Mutating a minibinder against bacterial ACP phosphodiesterase

The surface of bacterial ACP phosphodiesterase that this binder covers is largely helical, with hydrophobic patches set among arginines and a few acidic side chains. The binder, a 63-residue minibinder, lays two helices across it. Every structure and binding effect described here is computed, not measured.

Target sequence: MNWLAHLYLSEPEVEFRVGNLLPDWLRPWEMVGLSEGFQRGILRHRAIDAFTDANPLVRRSVRRFEKSFRRYGGVLTDVFYDHFLAAGWSGHSTEPLGEFVHGFYDSVGEVRGHIPAEACAVLEHMRAGDWLGSYATVAGIEMTLRRMSRRLRFPFDLAAAMGVLEAQYEGFREDFEGFFPMLKGEVLEG

Starting binder: EKKRKEFEEAIEKLYEMLQKLDKMLEEADNNEDANEEEEEQLEIMFQKLFRMQLKLEAILEFI

At the start, the binder's second helix sets F46, F50, L54 and F62 against nonpolar parts of the target, while its first helix pairs acidic residues with target R71 and R153. Each variant is made from the incumbent, the best design so far, and compared with it. Mutations are always in the binder, and the target's residues are marked as such.

1. Q: Does the Y15N variant bind better or worse than the incumbent? A: Neither; predicted binding is about the same. Y15, in the first helix, rests against target R153 and F154, which the smaller asparagine hardly reaches. The ring's contacts appear dispensable, and the starting design stays.

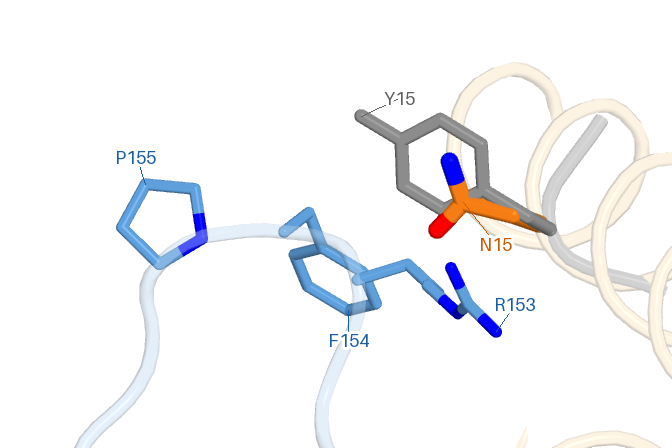
Y15N beside target R153, F154 and P155, with the old side chain gray, the new one orange and target residues blue. Here and below, any dashes link polar atoms that lie close in one sampled model; the description keeps to bonds found in a majority of the models.

2. Q: Does E57Q make the binder hold more tightly? A: No, just as tightly in the prediction. This second-helix glutamate lies against target R151 and forms a salt bridge with target R153. Neutral glutamine instead hydrogen-bonds to the backbone of target M148 and touches target L152 and F154. The new contacts may offset the lost charge pair, and the mutation is not kept.

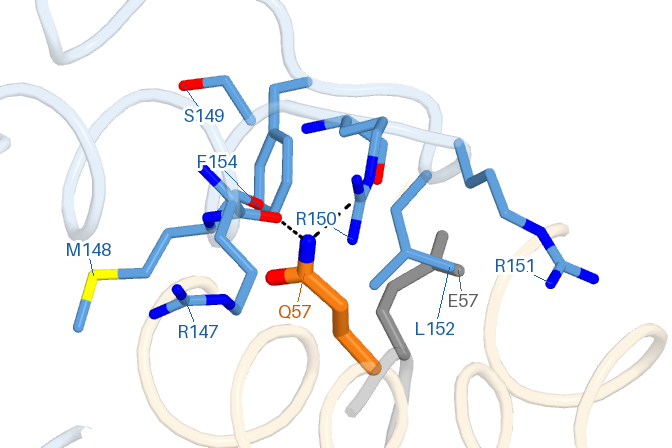
E57Q among target M148, R151, L152 and F154.

3. Q: Do Q47I and L54F together leave affinity intact? A: No, predicted affinity drops. In the second helix, Q47 hydrogen-bonds to the backbone of target R70 and G74, and L54 sits among target V75, M148 and L152. The variant cannot be placed reliably, so its contacts are unknown. Isoleucine's side chain cannot make those hydrogen bonds, and phenylalanine may crowd the leucine's site; either could be responsible.

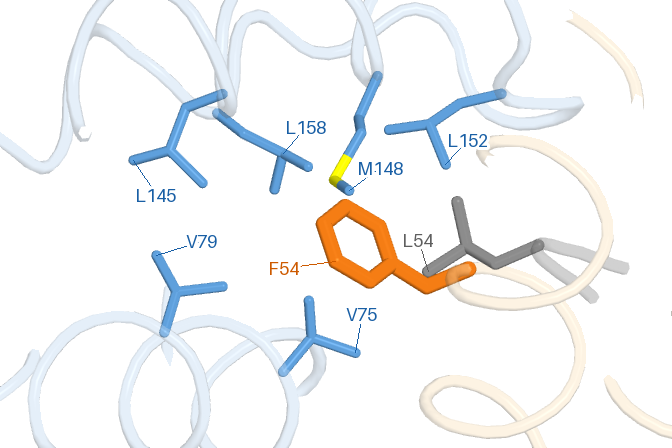
L54F amid target V75, M148, L152 and L158.

4. Q: Do R51G and F62H improve recognition of the target? A: No, modelled recognition worsens, and the bound arrangement becomes uncertain. In the incumbent's second helix, R51 pairs with target D78, while F62 covers target A121, V122, H125 and W131. Glycine removes a charge and tends to loosen helices, and histidine makes the ring more polar. Their effects cannot be separated here.

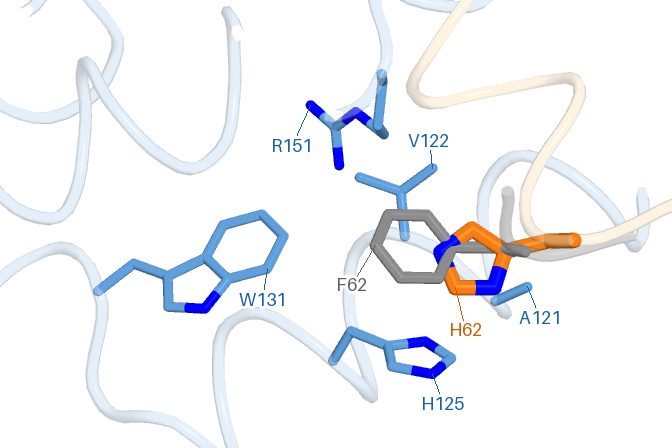
F62H near target A121, V122, H125 and W131, with the variant laid onto the earlier design's pose.

5. Q: Should I worry about what E61Q does to binding? A: No, it is predicted to leave binding alone. Near the end of the second helix, glutamine still leans on target R151 but gives up the glutamate's salt bridge to it. That charge pair seems to add little. The starting design remains the incumbent.

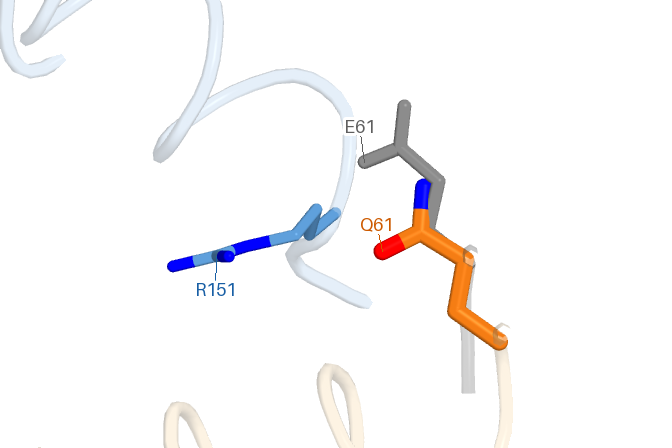
E61Q next to target R151.

6. Q: If I order the D29Y variant, should I expect better or worse binding? A: Better; predicted binding improves. D29, in the first helix, only grazes target K67, whereas tyrosine lies against it, plausibly because a broad ring suits lysine's long hydrocarbon stem. Elsewhere, binder E26 gains a salt bridge to target R71 and binder E40 settles against target R59, while binder Q47 and R51 lose some packing. The benefit may therefore be partly indirect. D29Y is carried forward.

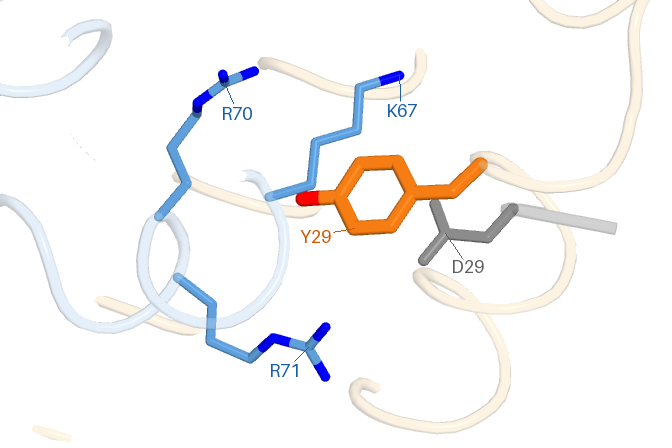
D29Y with target K67, R70 and R71.

7. Q: Does the variant with L25E and E40H bind more tightly than the incumbent? A: No, it is predicted to bind less tightly. First-helix L25 rests on target R71, and second-helix E40 forms salt bridges with target R59 and R63. No dependable model of the new complex emerges. A mostly neutral histidine would be a poorer partner for those arginines, but losing leucine's nonpolar surface could matter as well.

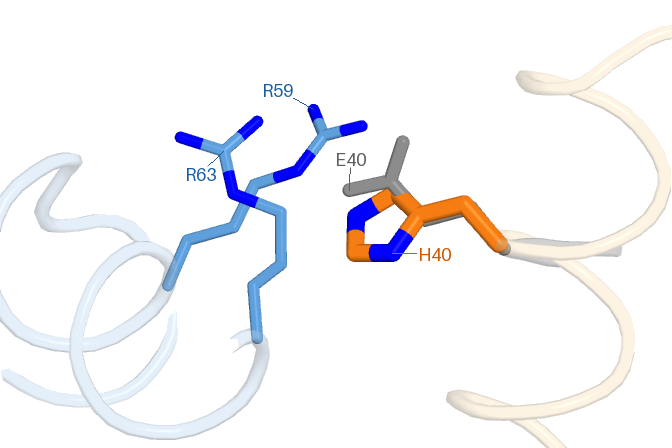
E40H beside target R59 and R63.

8. Q: Is affinity preserved with D22V and F46E? A: No, computed affinity falls sharply, and the variant's position on the target is unresolved. In the incumbent, first-helix D22 pairs with target R71, and second-helix F46 presses against target R71 and Y72. The mutations remove a charge where one is paired and add one where a ring fits, so both may undermine the same patch.

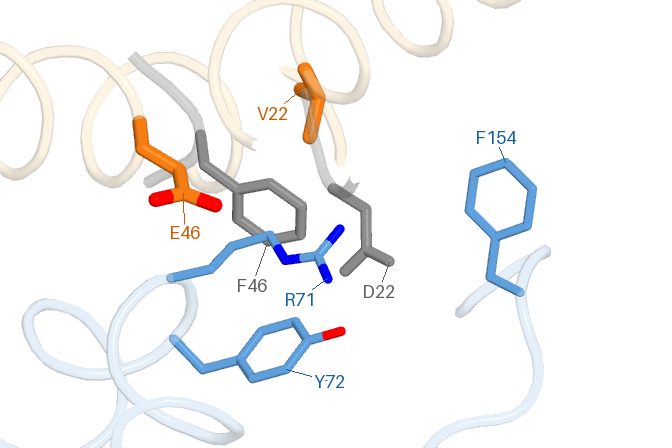
F46E and D22V around target R71, Y72 and F154.

9. Q: Do D22E and I59V confer better recognition? A: No; predicted recognition is unaffected. Glutamate at position 22 preserves the salt bridge to target R71. In the second helix, valine keeps the isoleucine's contact with target W25 and also meets target E118 and V122. Both mutations conserve the side chain's character, which probably explains the tolerance. Neither is kept.

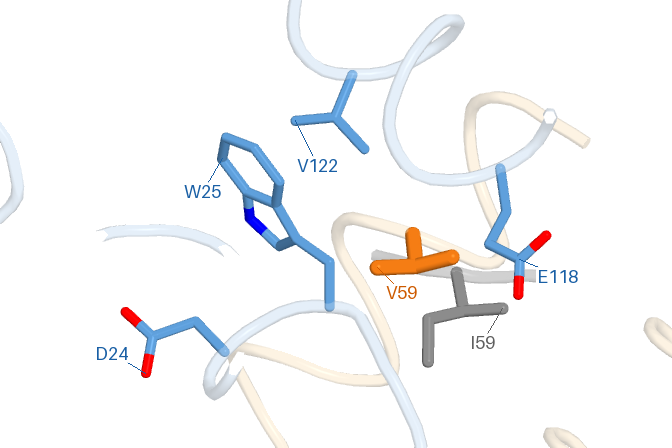
I59V among target D24, W25, E118 and V122.

10. Q: Should I worry about what L25G and E26D do to binding? A: Yes, binding is predicted to worsen greatly. Both first-helix residues engage target R71 in the incumbent, L25 by packing and E26 through a salt bridge. Glycine removes the packing side chain and may weaken the helix, while aspartate shortens the acid's reach. With no trustworthy placement for the variant, these explanations remain inferences.

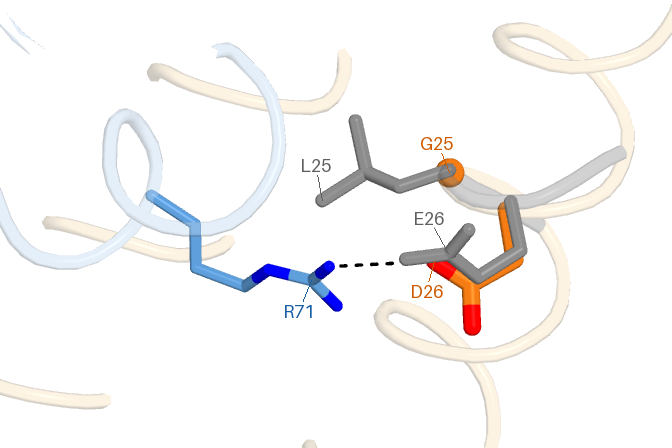
E26D and L25G beside target R71.

11. Q: Does combining Q47S and K55N give better or worse binding? A: Better; predicted binding improves by a large margin. Both sit in the second helix. Q47 hydrogen-bonds to the backbone of target G74, and the shorter serine bonds to that of both target R71 and G74. N55 still touches target D24 but loses the lysine's salt bridge to it and its hydrogen bond to target P23. Binder K48 also gains a salt bridge with target D53. Smaller polar side chains may let the helix seat more favorably, though neither mutation can be credited alone. Both are carried forward.

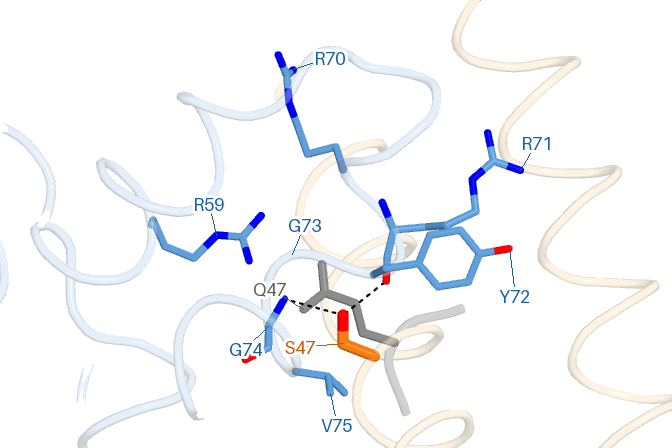
Q47S alongside target R70, R71, Y72 and G74.

12. Q: Does the A58L variant bind more tightly than the incumbent? A: Yes, more tightly in the model. This second-helix alanine touches only target R151, while leucine also reaches target V122 and W131. It probably fills hydrophobic space that a methyl group leaves open, and the design gains even though binder F62 loses contact with target W131. A58L joins the incumbent.

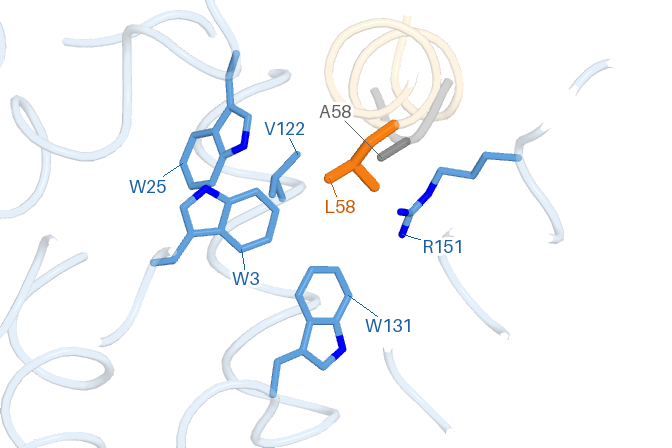
A58L among target W25, V122, W131 and R151.

13. Q: Do I44D and N55K leave affinity intact? A: No, affinity is expected to drop. Second-helix I44 lies against target R59, which aspartate scarcely contacts despite its opposite charge. The restored K55 keeps touching target D24 and adds hydrogen bonds to the backbone of target P23 and L26, so extra bonds do not guarantee a better design. The cost could come from lost packing at position 44, the lysine's return, or both.

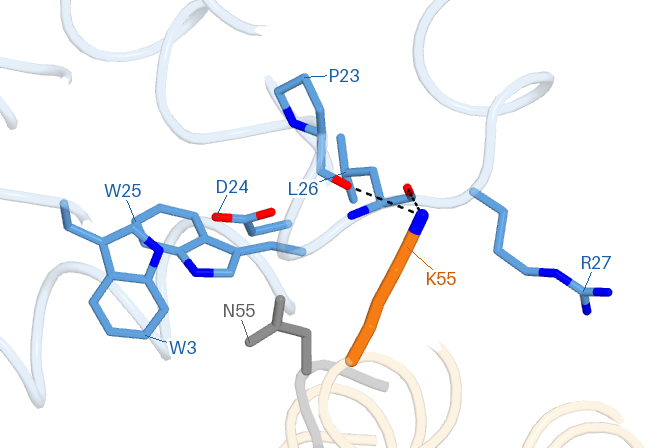
N55K near target P23, D24 and L26.

14. Q: Does I44H improve recognition of the target? A: No; computed recognition is about the same. Histidine trades the isoleucine's contact with target R59 for one with target D53, and nearby contacts rearrange. Position 44 apparently does not depend on touching that arginine. The incumbent keeps its isoleucine.

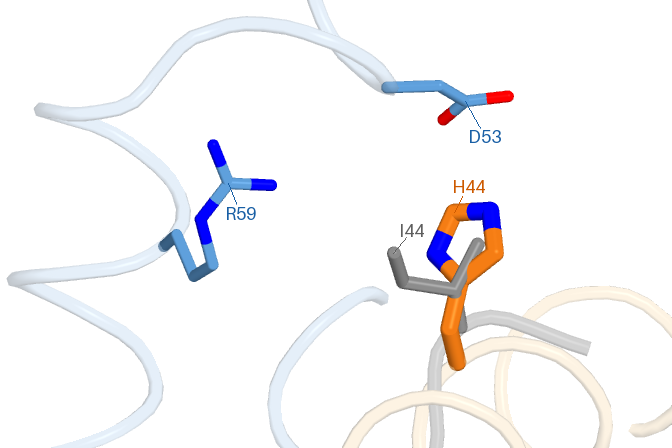
I44H with target D53 and R59.

15. Q: Should I worry about what A10E and D22G do to binding? A: Yes, predicted binding is far worse. In the first helix, A10 only brushes target R27, while D22 pairs with target R71. Neither replacement holds a consistent contact, and binder K3 loses its salt bridges to target E30 and E118. Exchanging a paired acid for flexible glycine is a plausible cause, although A10E may contribute.

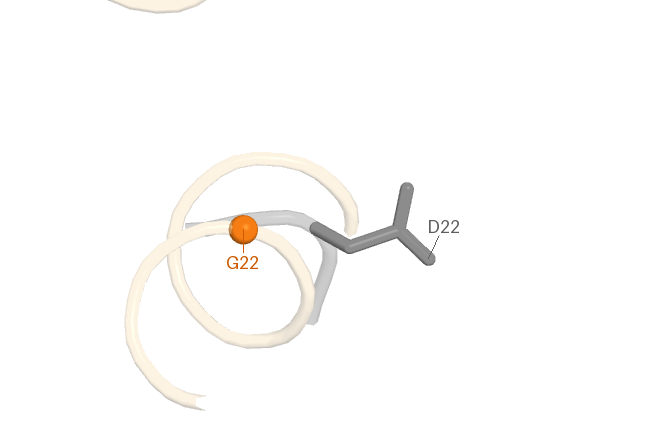
D22G with the old binder laid onto the new pose and no target residue close enough to be drawn.

16. Q: Would the F50L variant bind better or worse? A: Neither; the prediction is about the same. In the middle of the second helix, leucine retains the ring's contacts with target Y72 and V75, and meets target F154 in place of target L152 and L158. This patch seems to accept a hydrophobic side chain without needing an aromatic one. F50 stays.

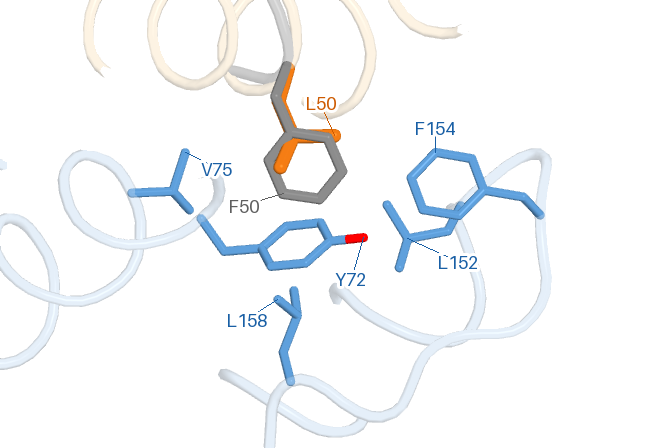
F50L amid target Y72, V75, L152, F154 and L158.

17. Q: Does F62Y tighten binding? A: No, modelled binding is just as tight. Tyrosine covers target E118, A121, V122 and H125 as phenylalanine does, and adds a hydrogen bond to that histidine. The bond may only repay the cost of taking the hydroxyl out of water. F62 is retained.

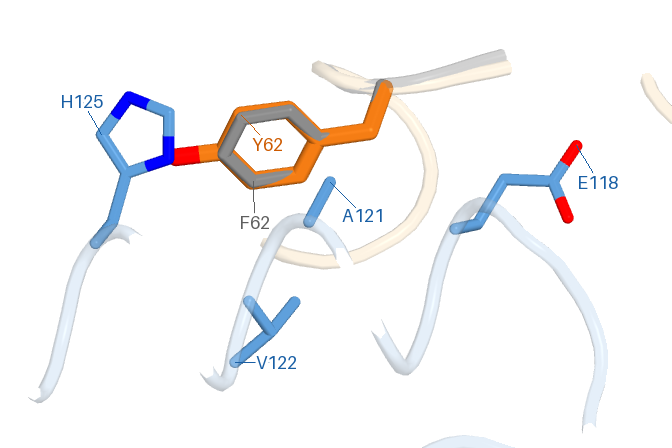
F62Y beside target E118, A121, V122 and H125.

18. Q: Does E6M leave affinity intact? A: Yes, predicted affinity is intact. Early in the first helix, E6 makes only glancing contact with target W29, whereas methionine rests against it. The added contact brings no evident advantage, and the incumbent stands.

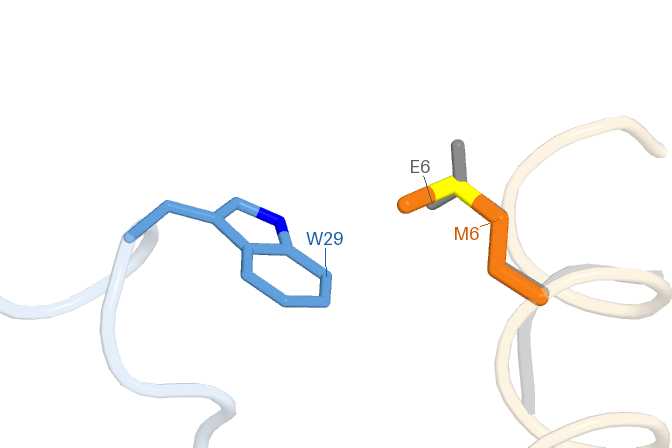
E6M next to target W29.

The best design overall is variant 12, which carries D29Y, Q47S, K55N and A58L. It is predicted to bind far better than the start, and its interface is modelled with confidence.

Final binder: EKKRKEFEEAIEKLYEMLQKLDKMLEEAYNNEDANEEEEEQLEIMFSKLFRMQLNLELILEFI

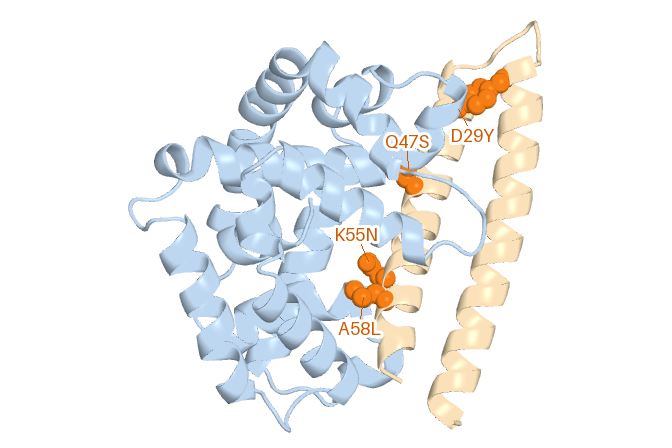
The whole final complex, with the target pale blue, the binder pale orange and the side chains that differ from the start as orange spheres.

What does this target want from a binder? The predictions favor a hydrophobic face on the second helix, formed by F46, F50, L54, L58, I59 and F62. The clearest evidence is at position 58, where leucine outperforms alanine and reaches target V122 and W131. Leucine at 50 and tyrosine at 62 are tolerated without gain. Beside this face, the short polar pair S47 and N55 is favored, with serine bonding to the target's backbone, while binder K48 and R51 meet the target's acids.

Around target R71, the predictions favor an acid at binder position 22, either aspartate or glutamate, together with L25 and E26. Nearby they favor tyrosine at 29 against target K67, and retain E40 facing target R59 and R63. Binder positions 6, 15, 44, 57 and 61 each accept the single mutation tried there.

The changes to avoid are less certain, because every predicted loss comes from a pair of mutations. With that caution, the predictions argue against glycine at contacting helix positions, acids in place of the binder's L25, I44 or F46, and removal of the charges at 22, 40 and 51. They also disfavor isoleucine at 47 combined with a bulkier residue at 54.